Antibody mutations against an SseB N-terminal domain protein

A loop phenylalanine, cradled by three heavy-chain side chains, marked the site where the starting antibody Fv met its target, an SseB N-terminal domain-containing protein from a marine sediment metagenome. All structures and binding effects here were predicted by computation, not measured in experiments.

Target sequence: MFSDAPELSKEDKINILSGFLPDPKHLLTITPATGFYAKFKDKQEKEVYIPLVAWAFLKNGDMYPLLYKHDNRSHFIAFAIDGFMAIVHVDDLPDEEEEEEYKTK

Starting antibody: VH: EVKLEESGGGLVQPGGSMKLSCATSGFTFSDYDMDWVRQSPEKGLEWVAEILSSAKFHATYYAESVKGRFTISRDDSKRRVYLQMNTLRAEDTGIYYCTGSEYRGSGLEYWGQGTLVTVSA VL: DVVMTQTPLSLPVSLGNQASISCRSSQSLNKDFNDTNLHWYLQKPGQSPKLLIYKVSNRASGVPDRFSGSGSGTDFTLKISRVEAEDLGVYFCSQRLPFTITFGSGTKLEIK

In silico complex, binder last:
């Protein structure tokens, strides 16, 4: 089960996200982020990949990758989370078999 | 060896403008978030602005006291960070430090020597 | 809008004695998704500030083990087990929550 959360209107998503952006009155648009992940390094130096739920664009050109954490039921700007490394595309994700081989040590 | 060298400070009248520069070396500049922090006897240390690394699309943040008046920018090819200060006020007087950090949560790892900005009639 | 309150503002100490500096935040610095971003800086006379302790208790590179940090939530402490002359200066705590950094007012450590 990937999600049973209710679908939100575009306006509802903007209202929820306006509390997390540094300058929400200058929000230009929110767009899909399909295929993009935020790459993190956890406390054990393990790389973790979390899919984006959206991009937020401000009128000044700033671009914010947005995440949703089910545990907190909250949206977050990926840059605000400890261990953030980069935004990567699904084509650049590590092979699961390769990753497990490195971890068996 | 890591070096951060601020320049561009000096005396300016209220309502004037000034641009600070910070030259850096000894680290991979494009991986670092860069901050300006100022210091005065009245207010102590006060964070001014931040510009994030290239991986974070150079996103910017400002203290409320300077928002709309100051602009932080960076040139990764020159390994420099800048602070454009407009509509200066007496309370903007202080020593301005260039600082850098590689990872969120590591604190401000590197500090320059500071450049003095004096805003006085 | 996080306010950081340091006590004491001035701390006279004899060399070799222990020193303890308190920092209190106006809101909890414990967040579910991040480690506590409470940091300490030392500014020696005539110098710029330098990072001393990050994330409450981690010593920055080159910082002697006589420095230790502790605390959680809103209450944090920096301890110096045996003060040396090179430790004199002004100590600042700071927080780094999303989009803001704020500093305490400083504690001046000086010879008694």
């Amino acid at each position: 089960m990937f999600s049973d959360a209710p679908e939100l209107s575009k306006e509802d998503k903007i209202n929820i996200l306006s509390g997390f952006l540094p300058d929400p009155k200058h929000l230009l648009t929110i767009t899909p982020a399909t295929g993009f992940y935020a790459k993190f390094k956890d406390k054990q130096e393990k790389e973790v990949y979390i899919p984006l739920v959206a991009w937020a664009f401000l009128k000044n050109g700033d671009m914010y990758p947005l995440l949703y954490k089910h545990d907190n039921r909250s949206h977050f700007i990926a840059f605000a989370i400890d261990g953030f490394m980069a935004i990567v595309h699904v084509d650049d994700l590590p092979d699961e078999e390769e990753e497990e081989e490195y971890k068996t040590k | 060896e890591v070096k951060l060298e601020e320049s561009g400070g000096g005396l300016v009248q209220p309502g004037g403008s000034m641009k600070l520069s910070c030259a850096t070396s000894g680290f991979t500049f494009s991986d670092y978030d860069m901050d300006w922090v100022r210091q005065s006897p009245e207010k102590g240390l006060e964070w001014v602005a931040e510009i994030l690394s290239s991986a974070k699309f150079h996103a910017t943040y400002y203290a409320e006291s300077v928002k709309g008046r100051f602009t932080i920018s960076r040139d990764d090819s020159k390994r420099r960070v800048y602070l454009q200060m407009n509509t200066l006020r007496a309370e903007d007087t202080g020593i301005y430090y260039c600082t850098g950090s590689e990872y969120r949560g590591s604190g401000l790892e590197y500090w320059g020597q500071g450049t003095l900005v004096t805003v006085s009639a | 809008d996080v306010v950081m309150t340091q006590t004491p503002l001035s701390l006279p100490v004899s060399l070799g004695n222990q020193a303890s500096i308190s920092c209190r935040s106006s809101q909890s610095l414990n967040k579910d998704f991040n480690d506590t971003n409470l940091h300490w800086y030392l500014q020696k006379p005539g110098q710029s500030p330098k990072l001393l302790i990050y994330k409450v208790s981690n010593r920055a590179s080159g910082v002697p083990d006589r420095f230790s940090g502790s605390g959680s939530g809103t209450d944090f402490t920096l301890k110096i087990s045996r003060v040396e002359a090179e430790d004199l200066g002004v100590y600042f705590c700071s927080q780094r929550l999303p989009f803001t950094i704020t500093f305490g007012s400083g504690t001046k450590l000086e010879i008694k």

HC and LC denote the antibody's heavy and light chains, numbered sequentially along each sequence. Every design was made from the current lead, initially the starting antibody, and its mutations were dropped unless it took over.

The first design combined HC L52I and A55D in CDR-H2. L52 had rested on target F79, while A55 grazed F79, F84, M85 and A86. Predicted binding was much weaker, and no reliable pose emerged. A charge beside this nonpolar patch may have been costly, as may the altered branching at 52.

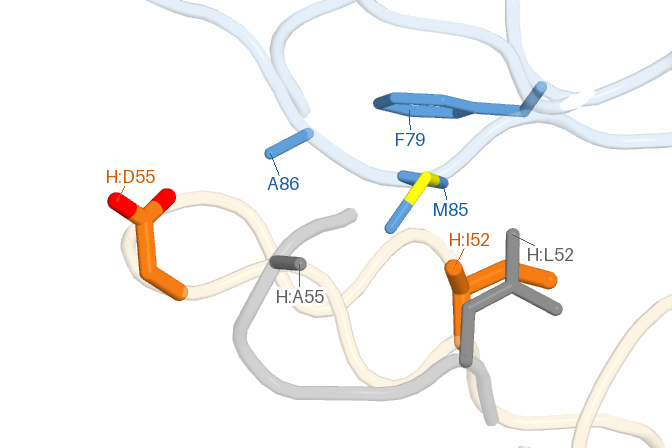
HC A55D and L52I overlaid on the earlier pose near target F79, M85 and A86, with old side chains gray, new ones orange and target residues blue. Dashes in these pictures mark polar contacts in a single prediction; only those that persist from model to model count as bonds in the text.

HC H58Y came with LC N34H, P98A and F99Y. H58 had brushed target D62, N34 hydrogen-bonded to the backbone of A80 and D82, P98 lay on A80, and F99 on P22 and I77. Predicted affinity fell sharply, leaving the placement uncertain. Histidine may have failed to reproduce the asparagine's bonding geometry.

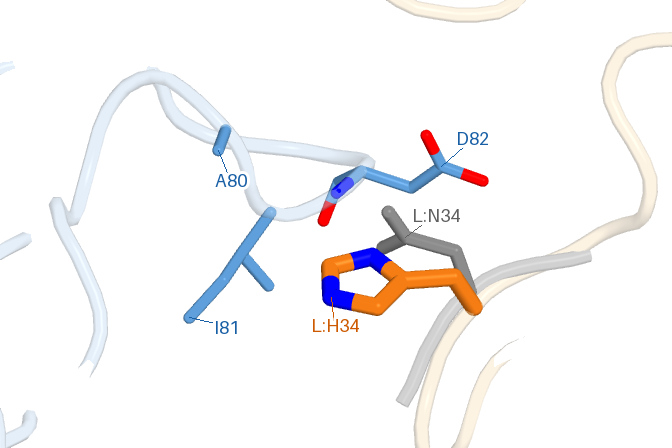
LC N34H overlaid on the earlier pose beside target A80, I81 and D82.

HC R104I joined LC D32R, N34W and D35Y. R104 had contacted target A80, D32 hydrogen-bonded to N72, N34 held the A80–D82 backbone, and D35 formed a salt bridge with K43. This design was predicted to bind far more weakly, without a dependable pose. Replacing three small polar CDR-L1 residues with bulky ones plausibly dismantled their bonding network.

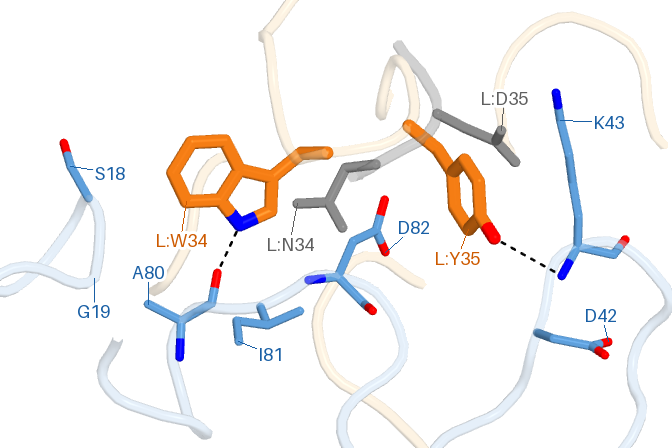
LC N34W and D35Y with target K43, A80, I81 and D82.

Another design carried HC F57W and LC D35L, K55Y and F99D. F57 had nestled among target W55, M63, F79 and I87, D35 paired with K43, K55 skimmed D82, and F99 covered P22 and I77. Predicted binding was far weaker and the pose unresolved. Losing a salt bridge and putting charge on a nonpolar surface were both possible causes.

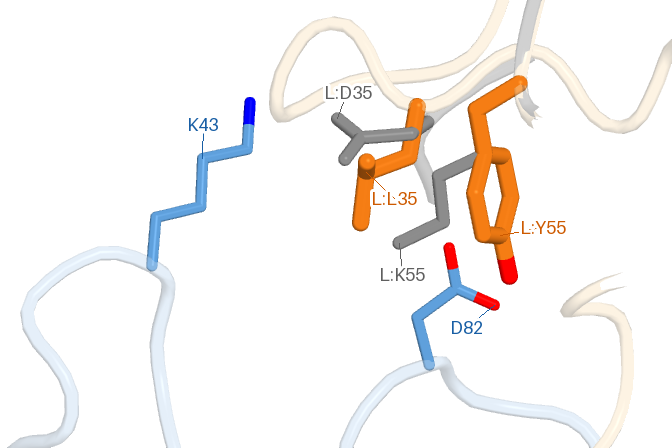
LC D35L and K55Y overlaid on the earlier pose near target K43 and D82.

HC F57K and LC F33M replaced two rings, the first in the hydrophobic pocket around target W55 and the second against K69, F76 and I81. Predicted affinity dropped steeply, with no trustworthy pose. Burying lysine's charge was a likely penalty, though the methionine could also have contributed.

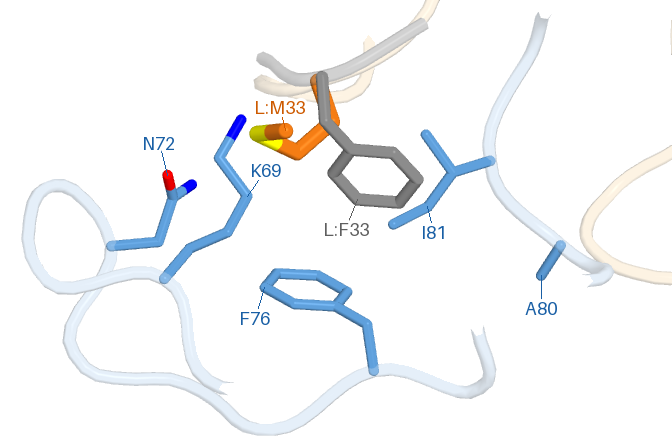
LC F33M overlaid on the earlier pose near target K69, F76 and I81.

LC F33S, N34P, D35N and F99M altered the residues touching target F76, the A80–D82 backbone, K43 and P22, respectively. The antibody was predicted to bind much more weakly and could not be placed reliably. Serine offers little packing surface and proline cannot donate hydrogen bonds, so CDR-L1 probably lost several holds at once.

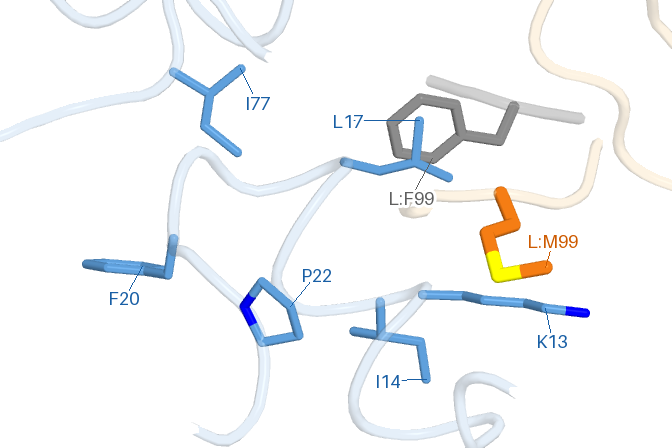
LC F99M with target L17, F20, P22 and I77.

HC F57Y added a hydroxyl to the ring touching target W55, M63, F79 and I87, while LC K55R changed a lysine at the edge of D82. Predicted binding was much weaker, with no settled pose. Both mutations were conservative, suggesting that at least one position was finely constrained; the pocket may have offered the hydroxyl no partner.

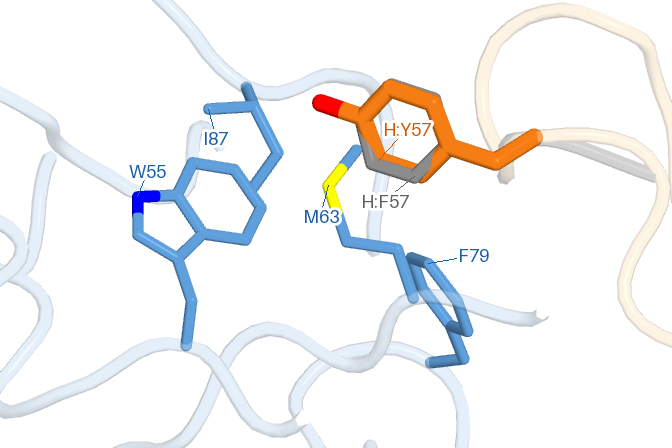
HC F57Y overlaid on the earlier pose among target W55, M63, F79 and I87.

HC K56S, A59L and G105H were paired with LC F99L. K56 had lain along target F79 and F84, A59 met Y64, G105 grazed D82, and F99 contacted P22 and I77. Predicted affinity fell a long way, and the pose was uncertain. Lost packing at 56 and 99, or crowding at 59 and 105, could have been responsible.

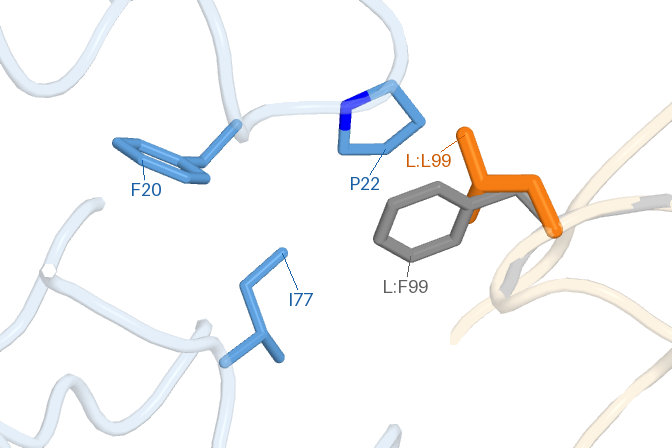
LC F99L overlaid on the earlier pose by target F20, P22 and I77.

HC R104W and LC N34A changed two neighbors of target A80, one packing against it and the other bonding to its backbone. The pair was predicted to bind far more weakly, with no convincing pose. Alanine has no side-chain hydrogen-bonding group, and tryptophan may have been too large.

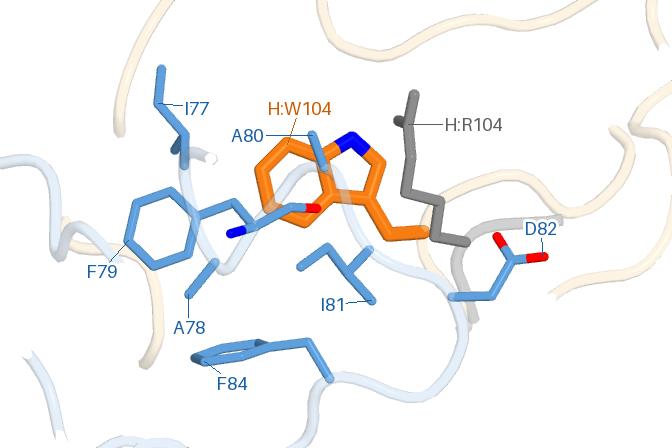
HC R104W overlaid on the earlier pose near target F79, A80, I81 and D82.

LC F33M returned alongside LC D35N, changing the ring on target K69, F76 and I81 and the acid paired with K43. Predicted binding was far weaker and no clear pose remained. D35 also sat near the like-charged target D82, but any relief from neutralizing it was apparently outweighed by the lost salt bridge or the methionine.

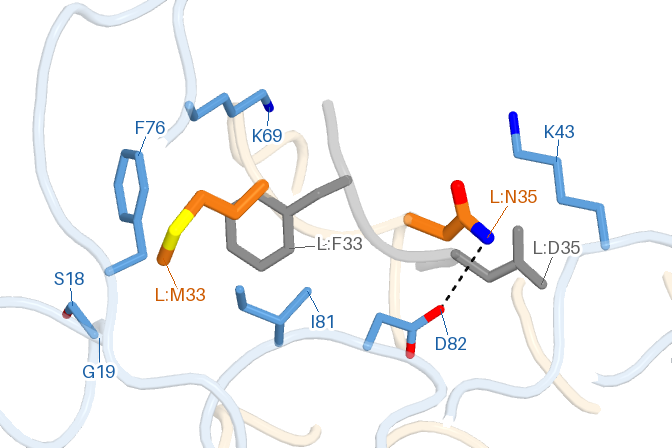
LC F33M and D35N with target K43, K69, F76, I81 and D82.

HC R104Y was combined with LC F33L, N37H and P98N. R104 and P98 had touched target A80, F33 lay against K69, F76 and I81, and N37 only just reached D82. Predicted affinity rose, and this became the current lead. Y104 packed on A80, L33 kept the old contacts and added target F2, and H37 hydrogen-bonded to D82; N98 made no lasting contact. The new bond and packing probably helped, although no mutation could be credited individually.

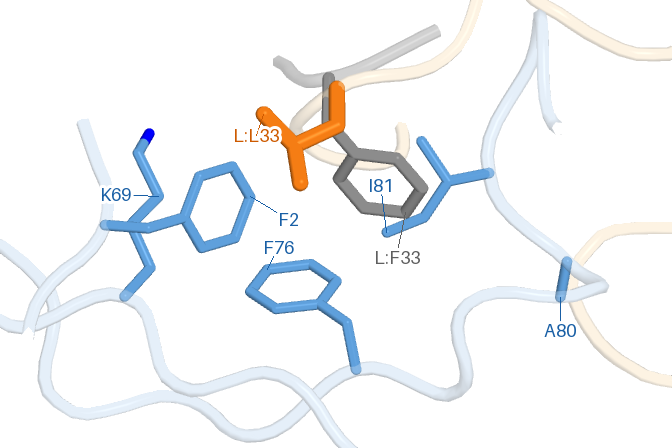
LC F33L with target F2, K69, F76, A80 and I81.

HC Y104R restored arginine over target A80, while LC D35N removed the charge facing K43. Against the new lead, predicted binding was much weaker, with no reliable pose. Arginine had supported a pose in the starting antibody, which cast some suspicion on D35N.

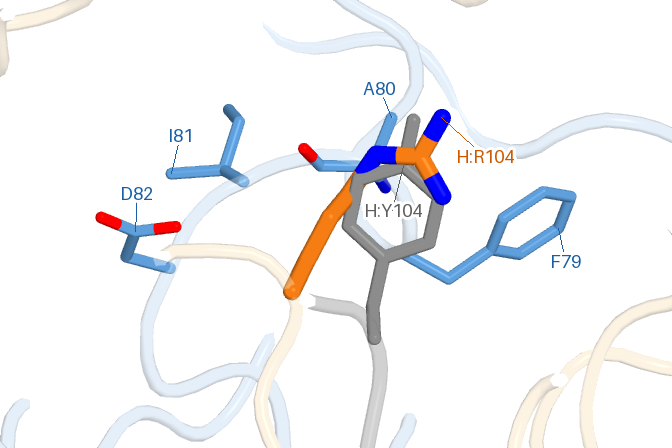
HC Y104R beside target F79, A80, I81 and D82.

HC A55I and F57V accompanied LC L33V and F99Y. A55 had skimmed target F79, F84 and M85, F57 filled the W55 pocket, L33 touched F2, K69, F76 and I81, and F99 covered L21, P22 and I77. Predicted affinity fell heavily, leaving the placement unclear. The two valines may have been too short to reach their partners.

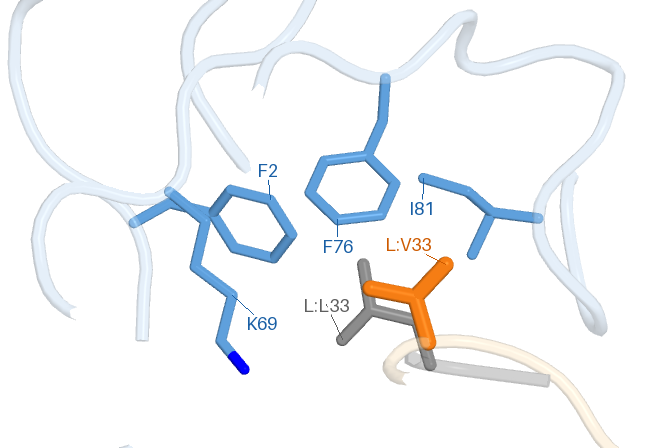
LC L33V overlaid on the earlier pose near target F2, K69, F76 and I81.

HC Y104R was also tried with LC N34G, H37N and N98G. Y104 had rested on target A80, N34 bonded to the A80–D82 backbone, H37 bonded to D82, and N98 had no steady partner. The result was predicted to bind much more weakly, without a credible pose. It probably surrendered several holds on the same target loop.

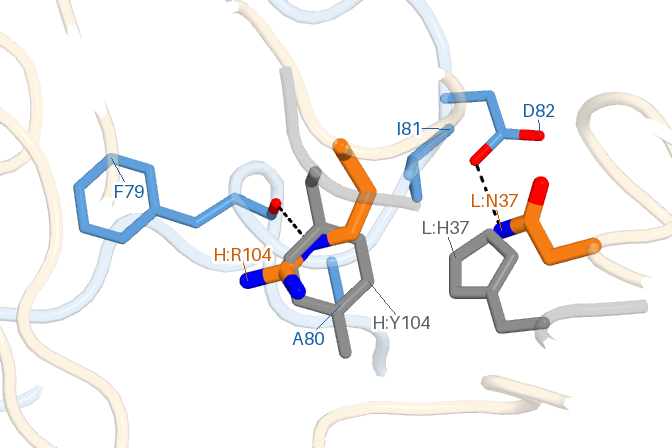
HC Y104R and LC H37N with target F79, A80, I81 and D82.

HC A55K and LC D35G replaced the alanine bordering target F79, F84 and M85 and the aspartate paired with K43. Predicted binding was far weaker, and the pose was undetermined. Glycine could not form the salt bridge, and lysine may have suited the nonpolar rim poorly.

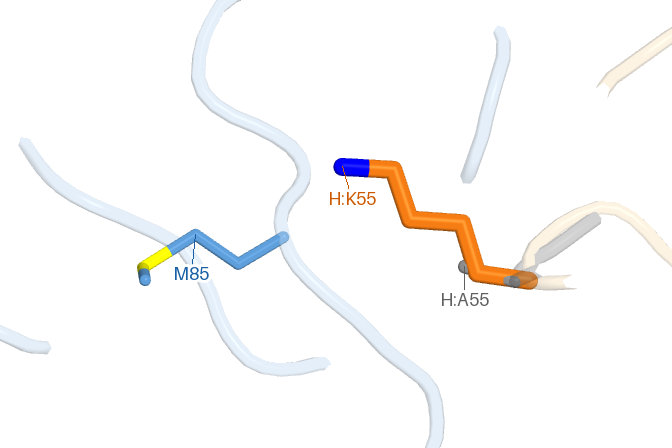
HC A55K beside target M85.

HC Y103M and LC K31H changed two residues with no persistent target contact. This design was predicted to bind more tightly and became the current lead. H31 now packed on target F76, and HC F57 gained a contact with P65. The new ring contact was a plausible benefit, but M103 still had no steady partner and any indirect role was unexplained.

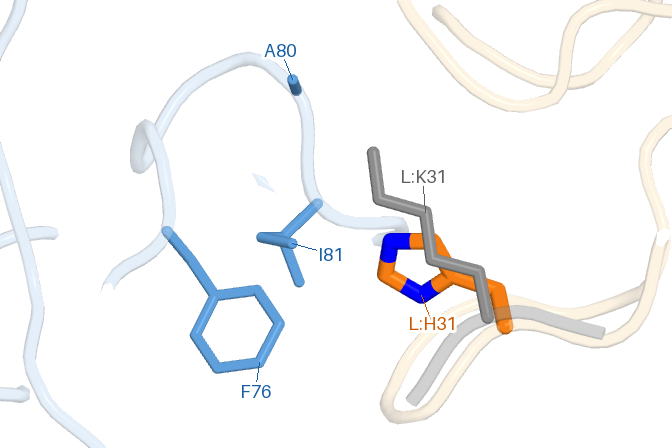
LC K31H with target F76, A80 and I81.

HC A59M, Y104V and G105N came with LC H31M. A59 had touched target Y64 and F79, Y104 lay on A80, G105 skimmed D82, and H31 met F76. Predicted affinity fell sharply, and the antibody shifted. M59 merely grazed target K13 and I16, V104 brushed D82 and G83, and N105 and M31 had no steady contacts. HC Y61 picked up L17, but HC L52 lost F79, F57 lost I87, and T60 lost its backbone bond to D62. Extra bulk at 59 may have displaced CDR-H2.

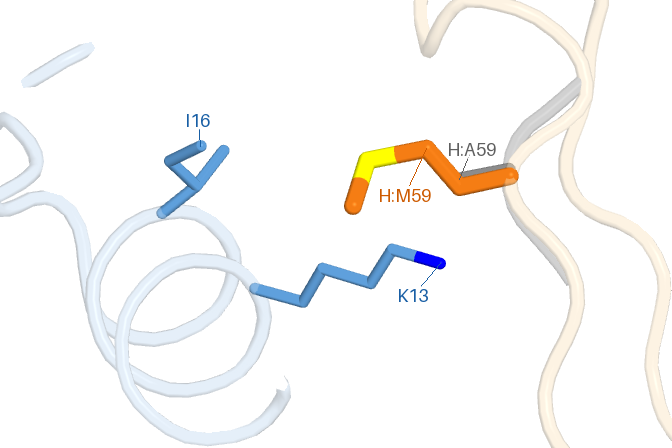
HC A59M near target K13 and I16, with the old binder overlaid on the new pose.

LC N30H and D32P changed a residue with no stable contact and one that by then rested on target F76. Predicted binding was essentially unchanged, so the current lead stayed. H30 found no partner and P32 kept the F76 contact, suggesting that this spot needed packing more than charge.

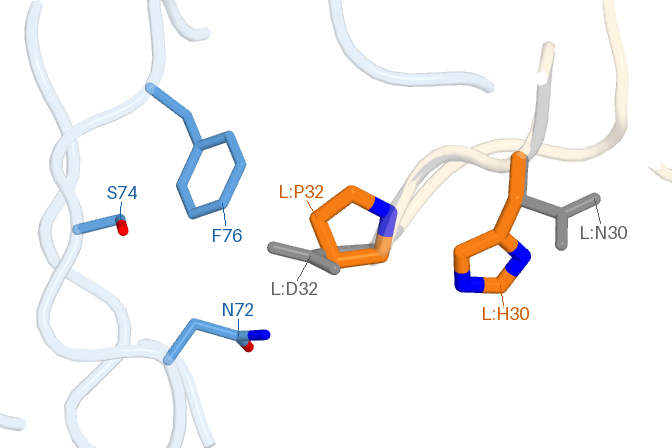
LC D32P and N30H with target N72, S74 and F76.

The best design overall carried HC Y103M and R104Y with LC K31H, F33L, N37H and P98N. It was predicted to bind far more tightly than the starting antibody, in a confidently modelled pose.

Final antibody: VH: EVKLEESGGGLVQPGGSMKLSCATSGFTFSDYDMDWVRQSPEKGLEWVAEILSSAKFHATYYAESVKGRFTISRDDSKRRVYLQMNTLRAEDTGIYYCTGSEMYGSGLEYWGQGTLVTVSA VL: DVVMTQTPLSLPVSLGNQASISCRSSQSLNHDLNDTHLHWYLQKPGQSPKLLIYKVSNRASGVPDRFSGSGSGTDFTLKISRVEAEDLGVYFCSQRLNFTITFGSGTKLEIK

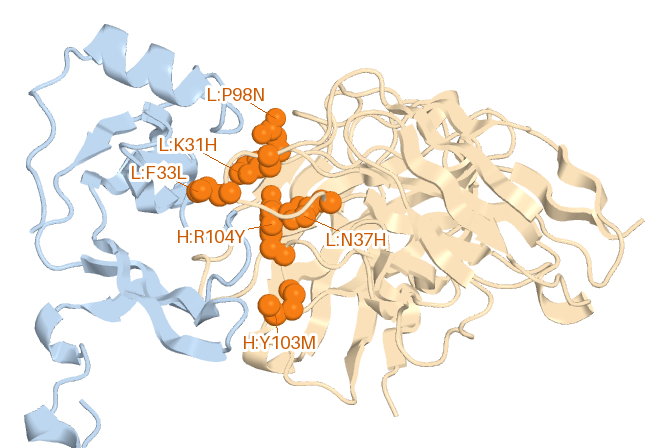
The final complex, with the target pale blue, the antibody pale orange and side chains differing from the start as orange spheres.

The predictions favored nonpolar packing on either side of a polar anchor. HC F57 filled the pocket of target W55, M63, P65, F79 and I87, supported by HC L52, K56 and a small A59 around F79. HC T60 bonded to target D62, and HC Y61 packed on P22 and Y64. LC F99 covered target F20, L21, P22 and I77, HC Y104 lay over A80, and LC H31 and L33 packed against F76. At the anchor, the predictions favored LC N34 bonding to the target's A80–D82 backbone, an acidic LC D35 opposite K43, and LC H37 and K55 giving target D82 a hydrogen bond and a salt bridge.

Every design that replaced HC F57 or LC N34, D35 or F99, or enlarged HC A55, A59 or G105, had much weaker predicted binding. Those mutations always came in combinations, so their individual costs were uncertain. The predictions nonetheless favored avoiding them and adding contacts from loosely engaged positions nearby.